Client: The target is the DUF2007 domain-containing protein from Sutterellaceae, possibly one domain of it. The binder is a nanobody, numbered sequentially along the chain shown.
Target sequence: MFSKKDTTRKLGTWPDPVTADIAAGTLKASGIDCEVRNTLLWSAAGELPPDICAPEIWLTDARDMARARAILKEIAENAEAPAWVCPNCGETIEAQFGQCWKCASVKPAKP
Starting nanobody: EVQLVESGGGVVQPGGSLRLSCVASRISSIYNRMAWYRQTPGNQRDWLATIDFLDDETYADSVKGRFTVSRDNAKNTVYLQMNSLRPEDTALYYCRDLNSGYWGQGTLVTVSS
How does the starting design sit?

Consultant: Mostly through CDR1 and CDR2. In CDR1, I27 rests on target P15, I30 on T19 and I22, and Y31 on I75 and A76, while R33 forms a salt bridge with E80. In CDR2, D52 pairs with target K73, and D56 with both R69 and K73. Between them, F53 and L54 fill a greasy patch around target L11, W14, L72 and A76, and L54's backbone also hydrogen-bonds to R69. Framework N73 hydrogen-bonds to target T13. CDR3 adds little.

Client: How firm is any of this?

Consultant: The poses and the verdicts are both computed, not measured: a structure prediction model scored each interface, and that score stands in for binding.

Client: Claim: S28G, Y31K, D56R, all in CDR1 and CDR2, makes a better binder than the parent. Agree or disagree?

Consultant: Disagree; it is predicted to bind worse. The model finds no dependable placement for the three new residues. S28 had no steady contact to lose, but Y31 covered target I75 and A76, and D56 paired with R69 and K73. Arginine at 56 probably repels those two positive residues. The parent stays.

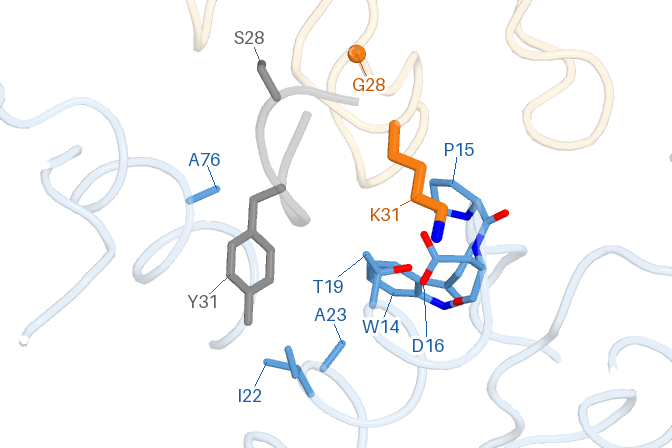
Y31K and S28G laid onto the parent's pose, with old side chains gray, new ones orange and target residues blue, including T19, I22 and A76. The close-ups each come from a single predicted structure, whose polar contacts are dashed; the text follows the consensus of the predictions, so the two can differ.

Client: Should I30P, Y31W, L98R go into the affinity-maturation round? That is two changes in CDR1 and one in CDR3.

Consultant: Yes; the predicted boost to binding is large. W31 now reaches target I22, A23, T26 and L72 as well as I75 and A76, probably because its larger aromatic surface suits this greasy groove. P30 keeps T19 and I22, and its backbone gains a hydrogen bond to W14. L98 only grazed E80, whereas R98 forms a salt bridge with it and a backbone hydrogen bond with A81. The pose shifts, costing L54 its backbone bond to R69. The three changes arrive together, so none can claim the gain alone. This candidate becomes the parent.

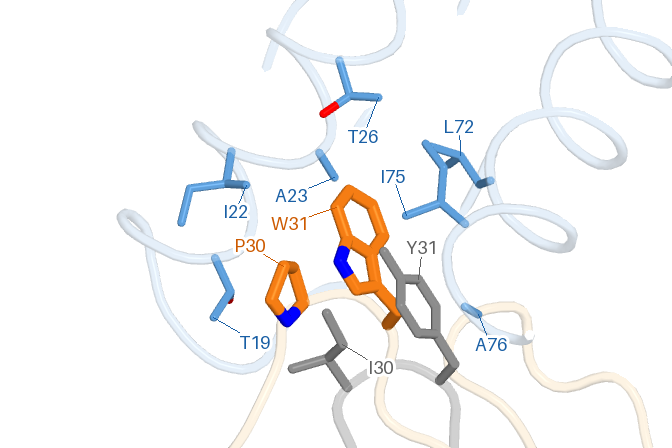
Y31W and I30P beside target T19, I22, A23, T26, L72, I75 and A76.

Client: Comment on whether L54A, R98L, S100N favours or disfavours binding.

Consultant: It strongly disfavours binding, by prediction. L54, in CDR2, sits against target L11, W14, R69 and K73, and alanine is probably too small to fill that space. R98L also removes the charge that paired with E80. S100 merely grazed A81. The model cannot place the altered residues with confidence, so the blame stays shared, and the parent is kept.

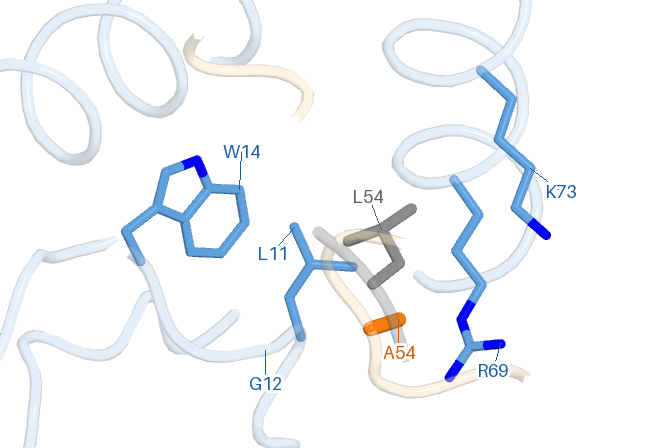
L54A beside target L11, G12, W14, R69 and K73.

Client: How is the thermodynamic favourability of binding affected by R33K, D56Y, S100I?

Consultant: It goes down sharply, according to the model, and no trustworthy pose survives. R33K keeps the positive charge that faces target E80. D56Y, however, gives up the negative charge that held R69 and K73, which is the likelier weakness. S100I puts a greasy side chain where serine had only a faint contact with A81. The parent is unchanged.

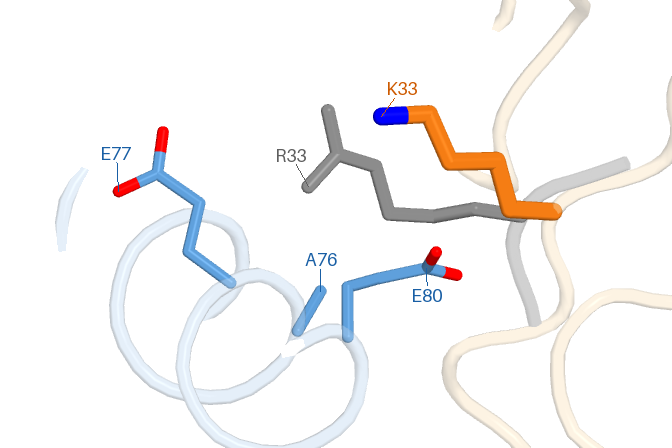
R33K beside target A76, E77 and E80.

Client: Claim: F53L, L54Y, R96T is a better binder than the parent. Agree or disagree?

Consultant: Disagree; it is expected to bind far worse. In the parent, F53 lies on target W14, L72 and A76, with L54 next to it on L11, W14, R69 and K73. The candidate swaps both neighbours at once and loses a reliable pose. Leucine offers less surface than phenylalanine, while tyrosine brings bulk and a polar group, so the pair probably fits the patch less well. R96, in CDR3, had only light contact with A81 and A95. The parent stands.

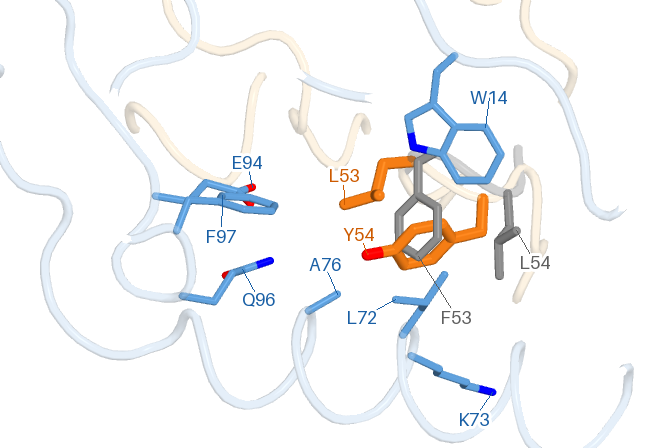
L54Y and F53L beside target W14, L72, K73, A76, E94, Q96 and F97.

Client: Should R33Y, D56P, Y102D go into the affinity-maturation round?

Consultant: No; it seems to undermine binding badly, on the model's reading. R33Y and D56P each discard a charge that the parent uses, the first against target E80, the second against R69 and K73. Y102, in CDR3, rested on Q96 before becoming aspartate. Losing both charged partners is a plausible cause, though the contacts of this candidate cannot be read with confidence. It is dropped.

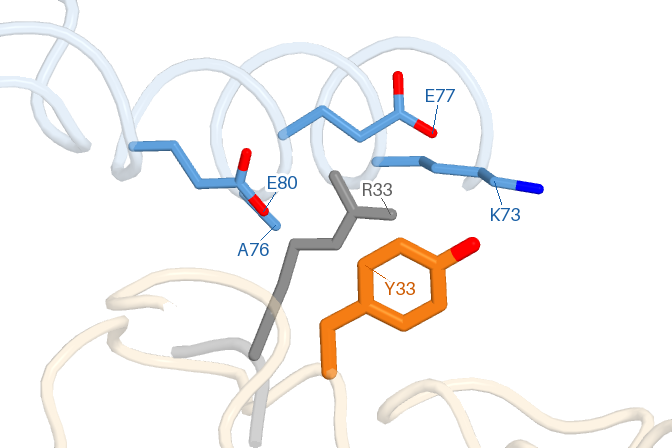
R33Y beside target K73, A76, E77 and E80.

Client: Comment on whether S29E, S100N, Y102G favours or disfavours binding to the target.

Consultant: It disfavours binding, by a plain predicted margin. Here the pose holds, so the contacts can be compared. E29 still only brushes target T19, as S29 did, and N100 still only brushes A81. The visible loss is at 102, where glycine has no side chain to cover Q96. That makes Y102G the likeliest culprit, but not a proven one. The parent remains.

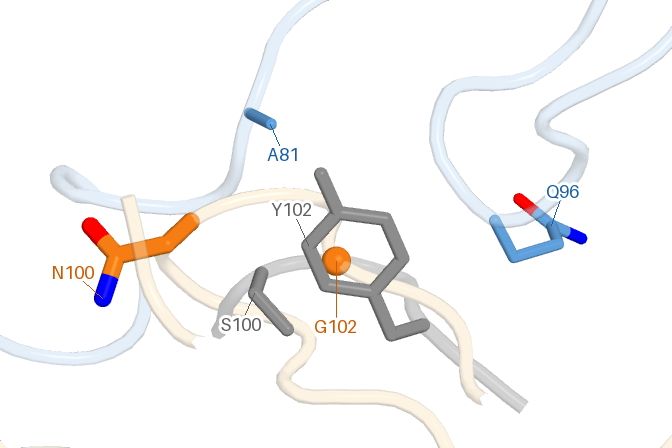
Y102G and S100N beside target A81 and Q96.

Client: How is the thermodynamic favourability of binding affected by I27P, L54V, R96I?

Consultant: It goes down, and the computed drop is large. I27 had been resting on target P15, L54 on L11, W14, R69 and K73, and R96 had light contact with A81 and A95. None of the replacements gets a dependable placement. Valine is still greasy but smaller than leucine, so it may underfill the patch; I27P could matter as well. The parent is retained.

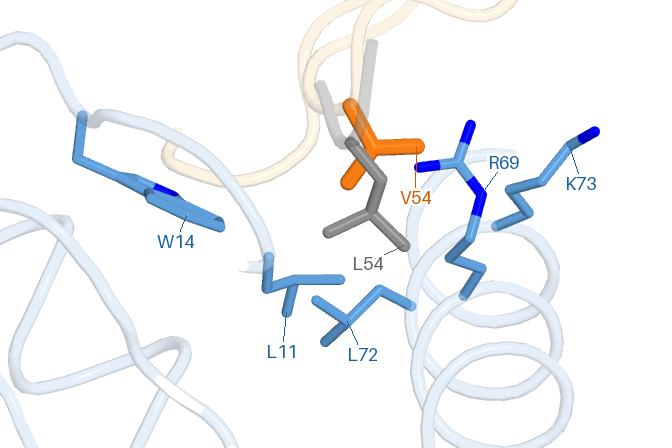
L54V beside target L11, W14, R69, L72 and K73.

Client: Claim: P30N, L54F, Y102F is a better binder than the parent. Agree or disagree?

Consultant: Disagree; the model ranks it far worse. P30 had covered target T19 and I22 and hydrogen-bonded to W14 through its backbone, L54 had filled its patch, and Y102 had rested on Q96. L54F stays greasy but is bulkier, which may crowd the site. With all three residues poorly placed, nothing separates their effects. The parent carries on.

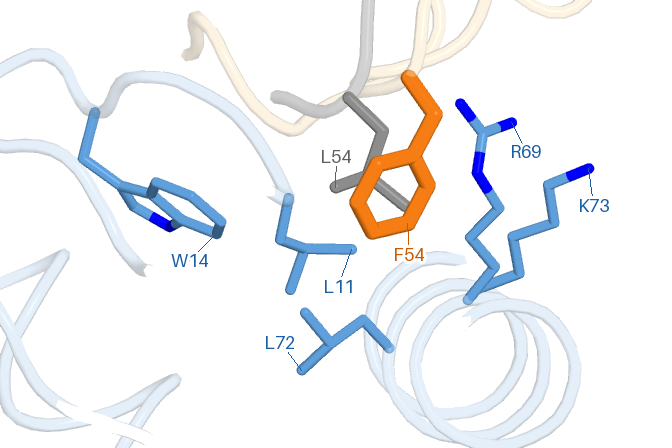
L54F beside target L11, W14, R69, L72 and K73.

Client: Should P30V, W31Y, R98L go into the affinity-maturation round?

Consultant: No; it seems to undermine binding, a plain predicted loss. V30 still touches target T19 and I22, but its backbone bond to W14 is gone. Y31 keeps only I75 and A76 out of tryptophan's wider set. L98 loses the salt bridge with E80 and just grazes P82 and A83. The pose also shifts, and R33 loses its own salt bridge with E80. The smaller aromatic and the missing charge together probably explain the result. The parent stays.

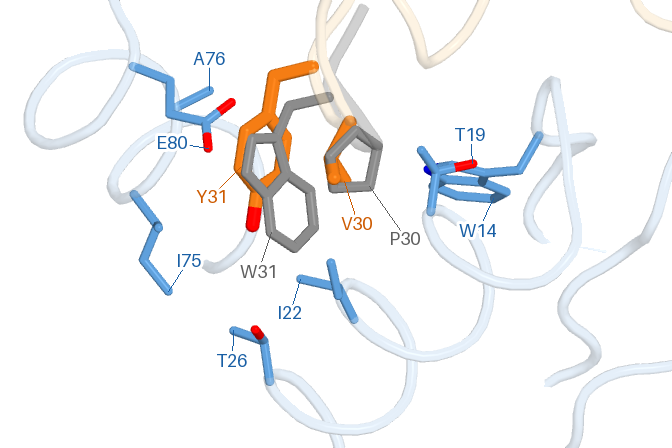
W31Y and P30V beside target W14, T19, I22, T26, I75, A76 and E80.

Client: Comment on whether P30R, R98E, G101D favours or disfavours binding.

Consultant: It strongly disfavours binding in the prediction. R98E reverses the charge that paired with target E80, so two negative groups would probably repel each other. P30R also replaces a compact greasy residue on T19 and I22 with a long charged one. G101 had only light contact with A81 and Q96. No confident interface remains to divide the blame, and the parent is kept.

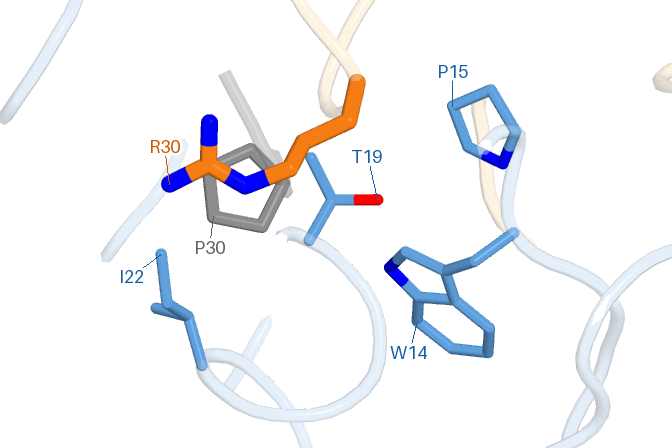
P30R beside target W14, P15, T19 and I22.

Client: How is the thermodynamic favourability of binding affected by D52G, D56N, G101E?

Consultant: It goes down steeply, as modelled. D52 and D56 are the CDR2 acids that pair with target K73, and D56 also holds R69. Glycine and asparagine carry no charge, so both sets of salt bridges are probably forfeited. G101E adds a negative charge in CDR3, where glycine had only grazed A81 and Q96. The pose is unreliable, and the parent does not move.

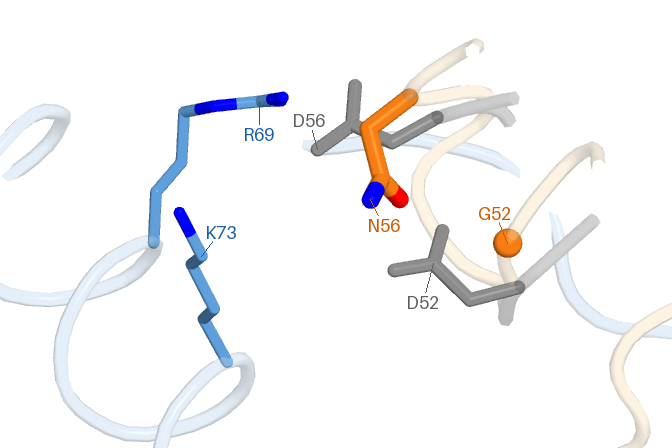
D56N and D52G beside target R69 and K73.

Client: Claim: I27M, D52G, Y102D is a better binder than the parent. Agree or disagree?

Consultant: Disagree; it is predicted to bind far worse, although the contacts remain readable. M27 keeps target P15 and adds T19, so that swap looks harmless on contacts. G52 loses the salt bridge with K73, and D102 no longer covers Q96. Elsewhere, F53 comes away from L72 and A76, and L54 from W14; a regained backbone bond from L54 to R69 does not make up for it. The lost charge at 52 is a likely contributor. The parent stays.

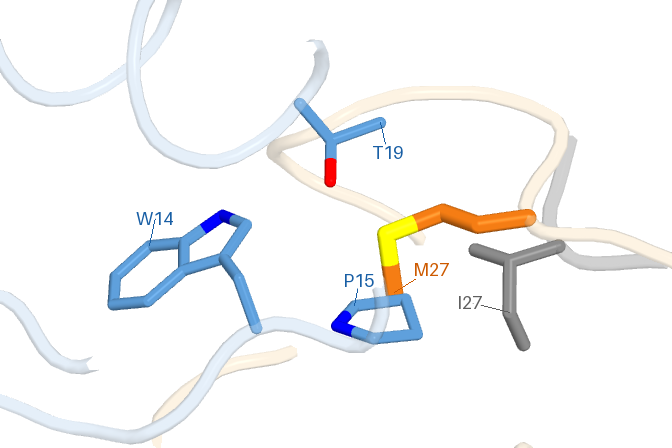
I27M beside target W14, P15 and T19.

Client: Should S28T, R33K, S100T go into the affinity-maturation round?

Consultant: Yes; it seems to boost binding, a plain predicted gain. K33 keeps the salt bridge with target E80 and adds one with E77, which suits a positive side chain facing two acids. T28 now lightly touches T19, and T100 touches Q96 as well as A81. The lysine offers the clearest contact gain, but the three changes are not separated. This candidate becomes the parent.

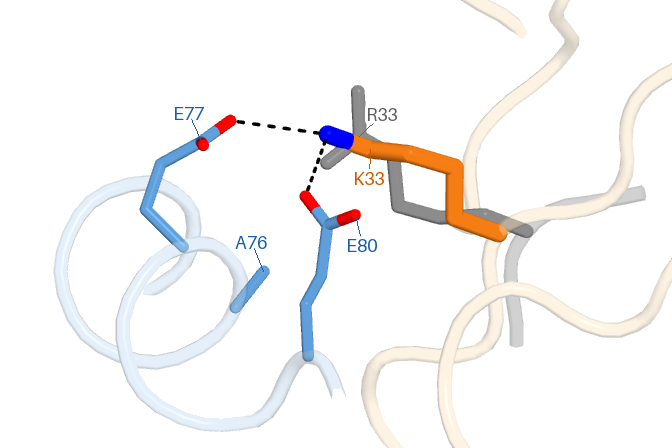
R33K beside target A76, E77 and E80.

Client: Comment on whether D56W, N99V, T100I favours or disfavours binding.

Consultant: It strongly disfavours binding, by the model's estimate. W56 still lies against target K73 but cannot form the salt bridges that D56 made with R69 and K73, probably the main cost. V99 and I100 each keep only part of their predecessors' light contacts, and K33 no longer packs against E80. The parent holds.

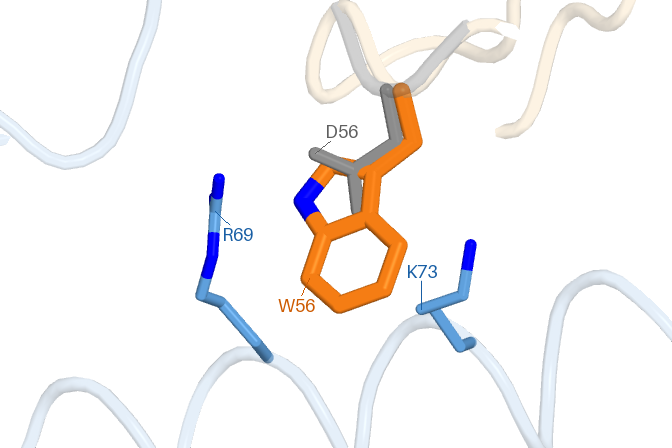
D56W beside target R69 and K73.

Client: How is the thermodynamic favourability of binding affected by W31E, L54W, G101V?

Consultant: It goes down, again by a large predicted margin. W31E probably hurts by placing a charge among target I22, A23, L72, I75 and A76. L54W puts a much larger side chain on the L11 and W14 patch, and G101V adds bulk where glycine made light contact. The new residues have no dependable pose, so their shares are unknown. The parent is unchanged.

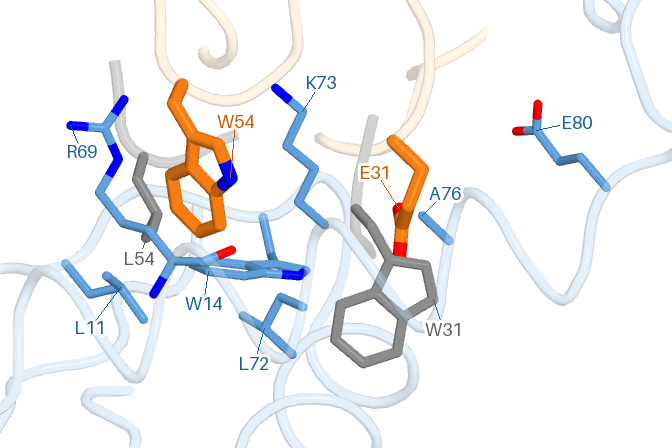
W31E and L54W beside target L11, W14, R69, L72, K73, A76 and E80.

Client: Which design ends up best, and what does it look like?

Consultant: The best is the parent carrying I30P, Y31W, L98R, S28T, R33K and S100T, predicted to bind far better than the start. Its modelled interface is only moderately confident. CDR3 now contributes more: R98 pairs with target E80, R96 with E94, and Y102 covers Q96.
Final nanobody: EVQLVESGGGVVQPGGSLRLSCVASRITSPWNKMAWYRQTPGNQRDWLATIDFLDDETYADSVKGRFTVSRDNAKNTVYLQMNSLRPEDTALYYCRDRNTGYWGQGTLVTVSS

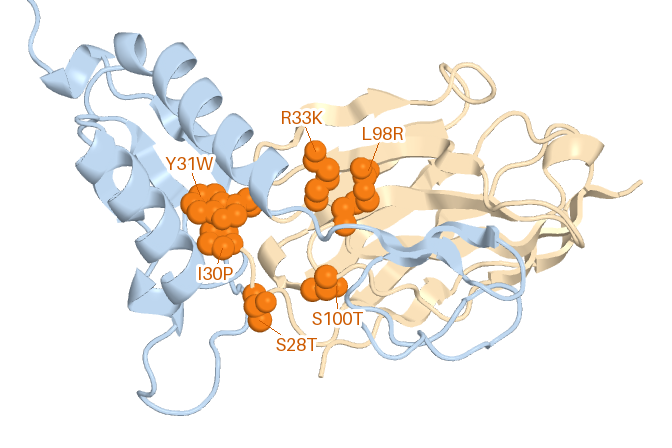
The whole final complex, with the target pale blue, the binder pale orange, and the side chains that differ from the start shown as orange spheres.

Client: What does this target want from a binder?

Consultant: The predictions favor a greasy centre ringed by matched charges. At binder position 31 they favor a broad aromatic, tryptophan, over tyrosine, lysine or glutamate. Position 30 does best as proline; asparagine, valine and arginine all appear in losing candidates. Position 54 looks demanding: alanine, valine, phenylalanine, tyrosine and tryptophan all accompany large losses, so leucine is the safe choice, as is phenylalanine at 53.

For charge, keep aspartate at 52 and 56 to meet target K73 and R69. Every replacement tried there loses, whether neutral or positive. Keep a positive residue at 33 and arginine at 98 to face target E77 and E80. Lysine at 33 appears in both a losing and a winning candidate, so its company matters. Keep tyrosine at 102 over Q96.

Avoid acids near E80, positive charges near R69 and K73, and charges in the greasy groove. Almost all of this comes from changes made in threes, so each single-position lesson is a lead to test alone, and whether any design really binds remains unknown.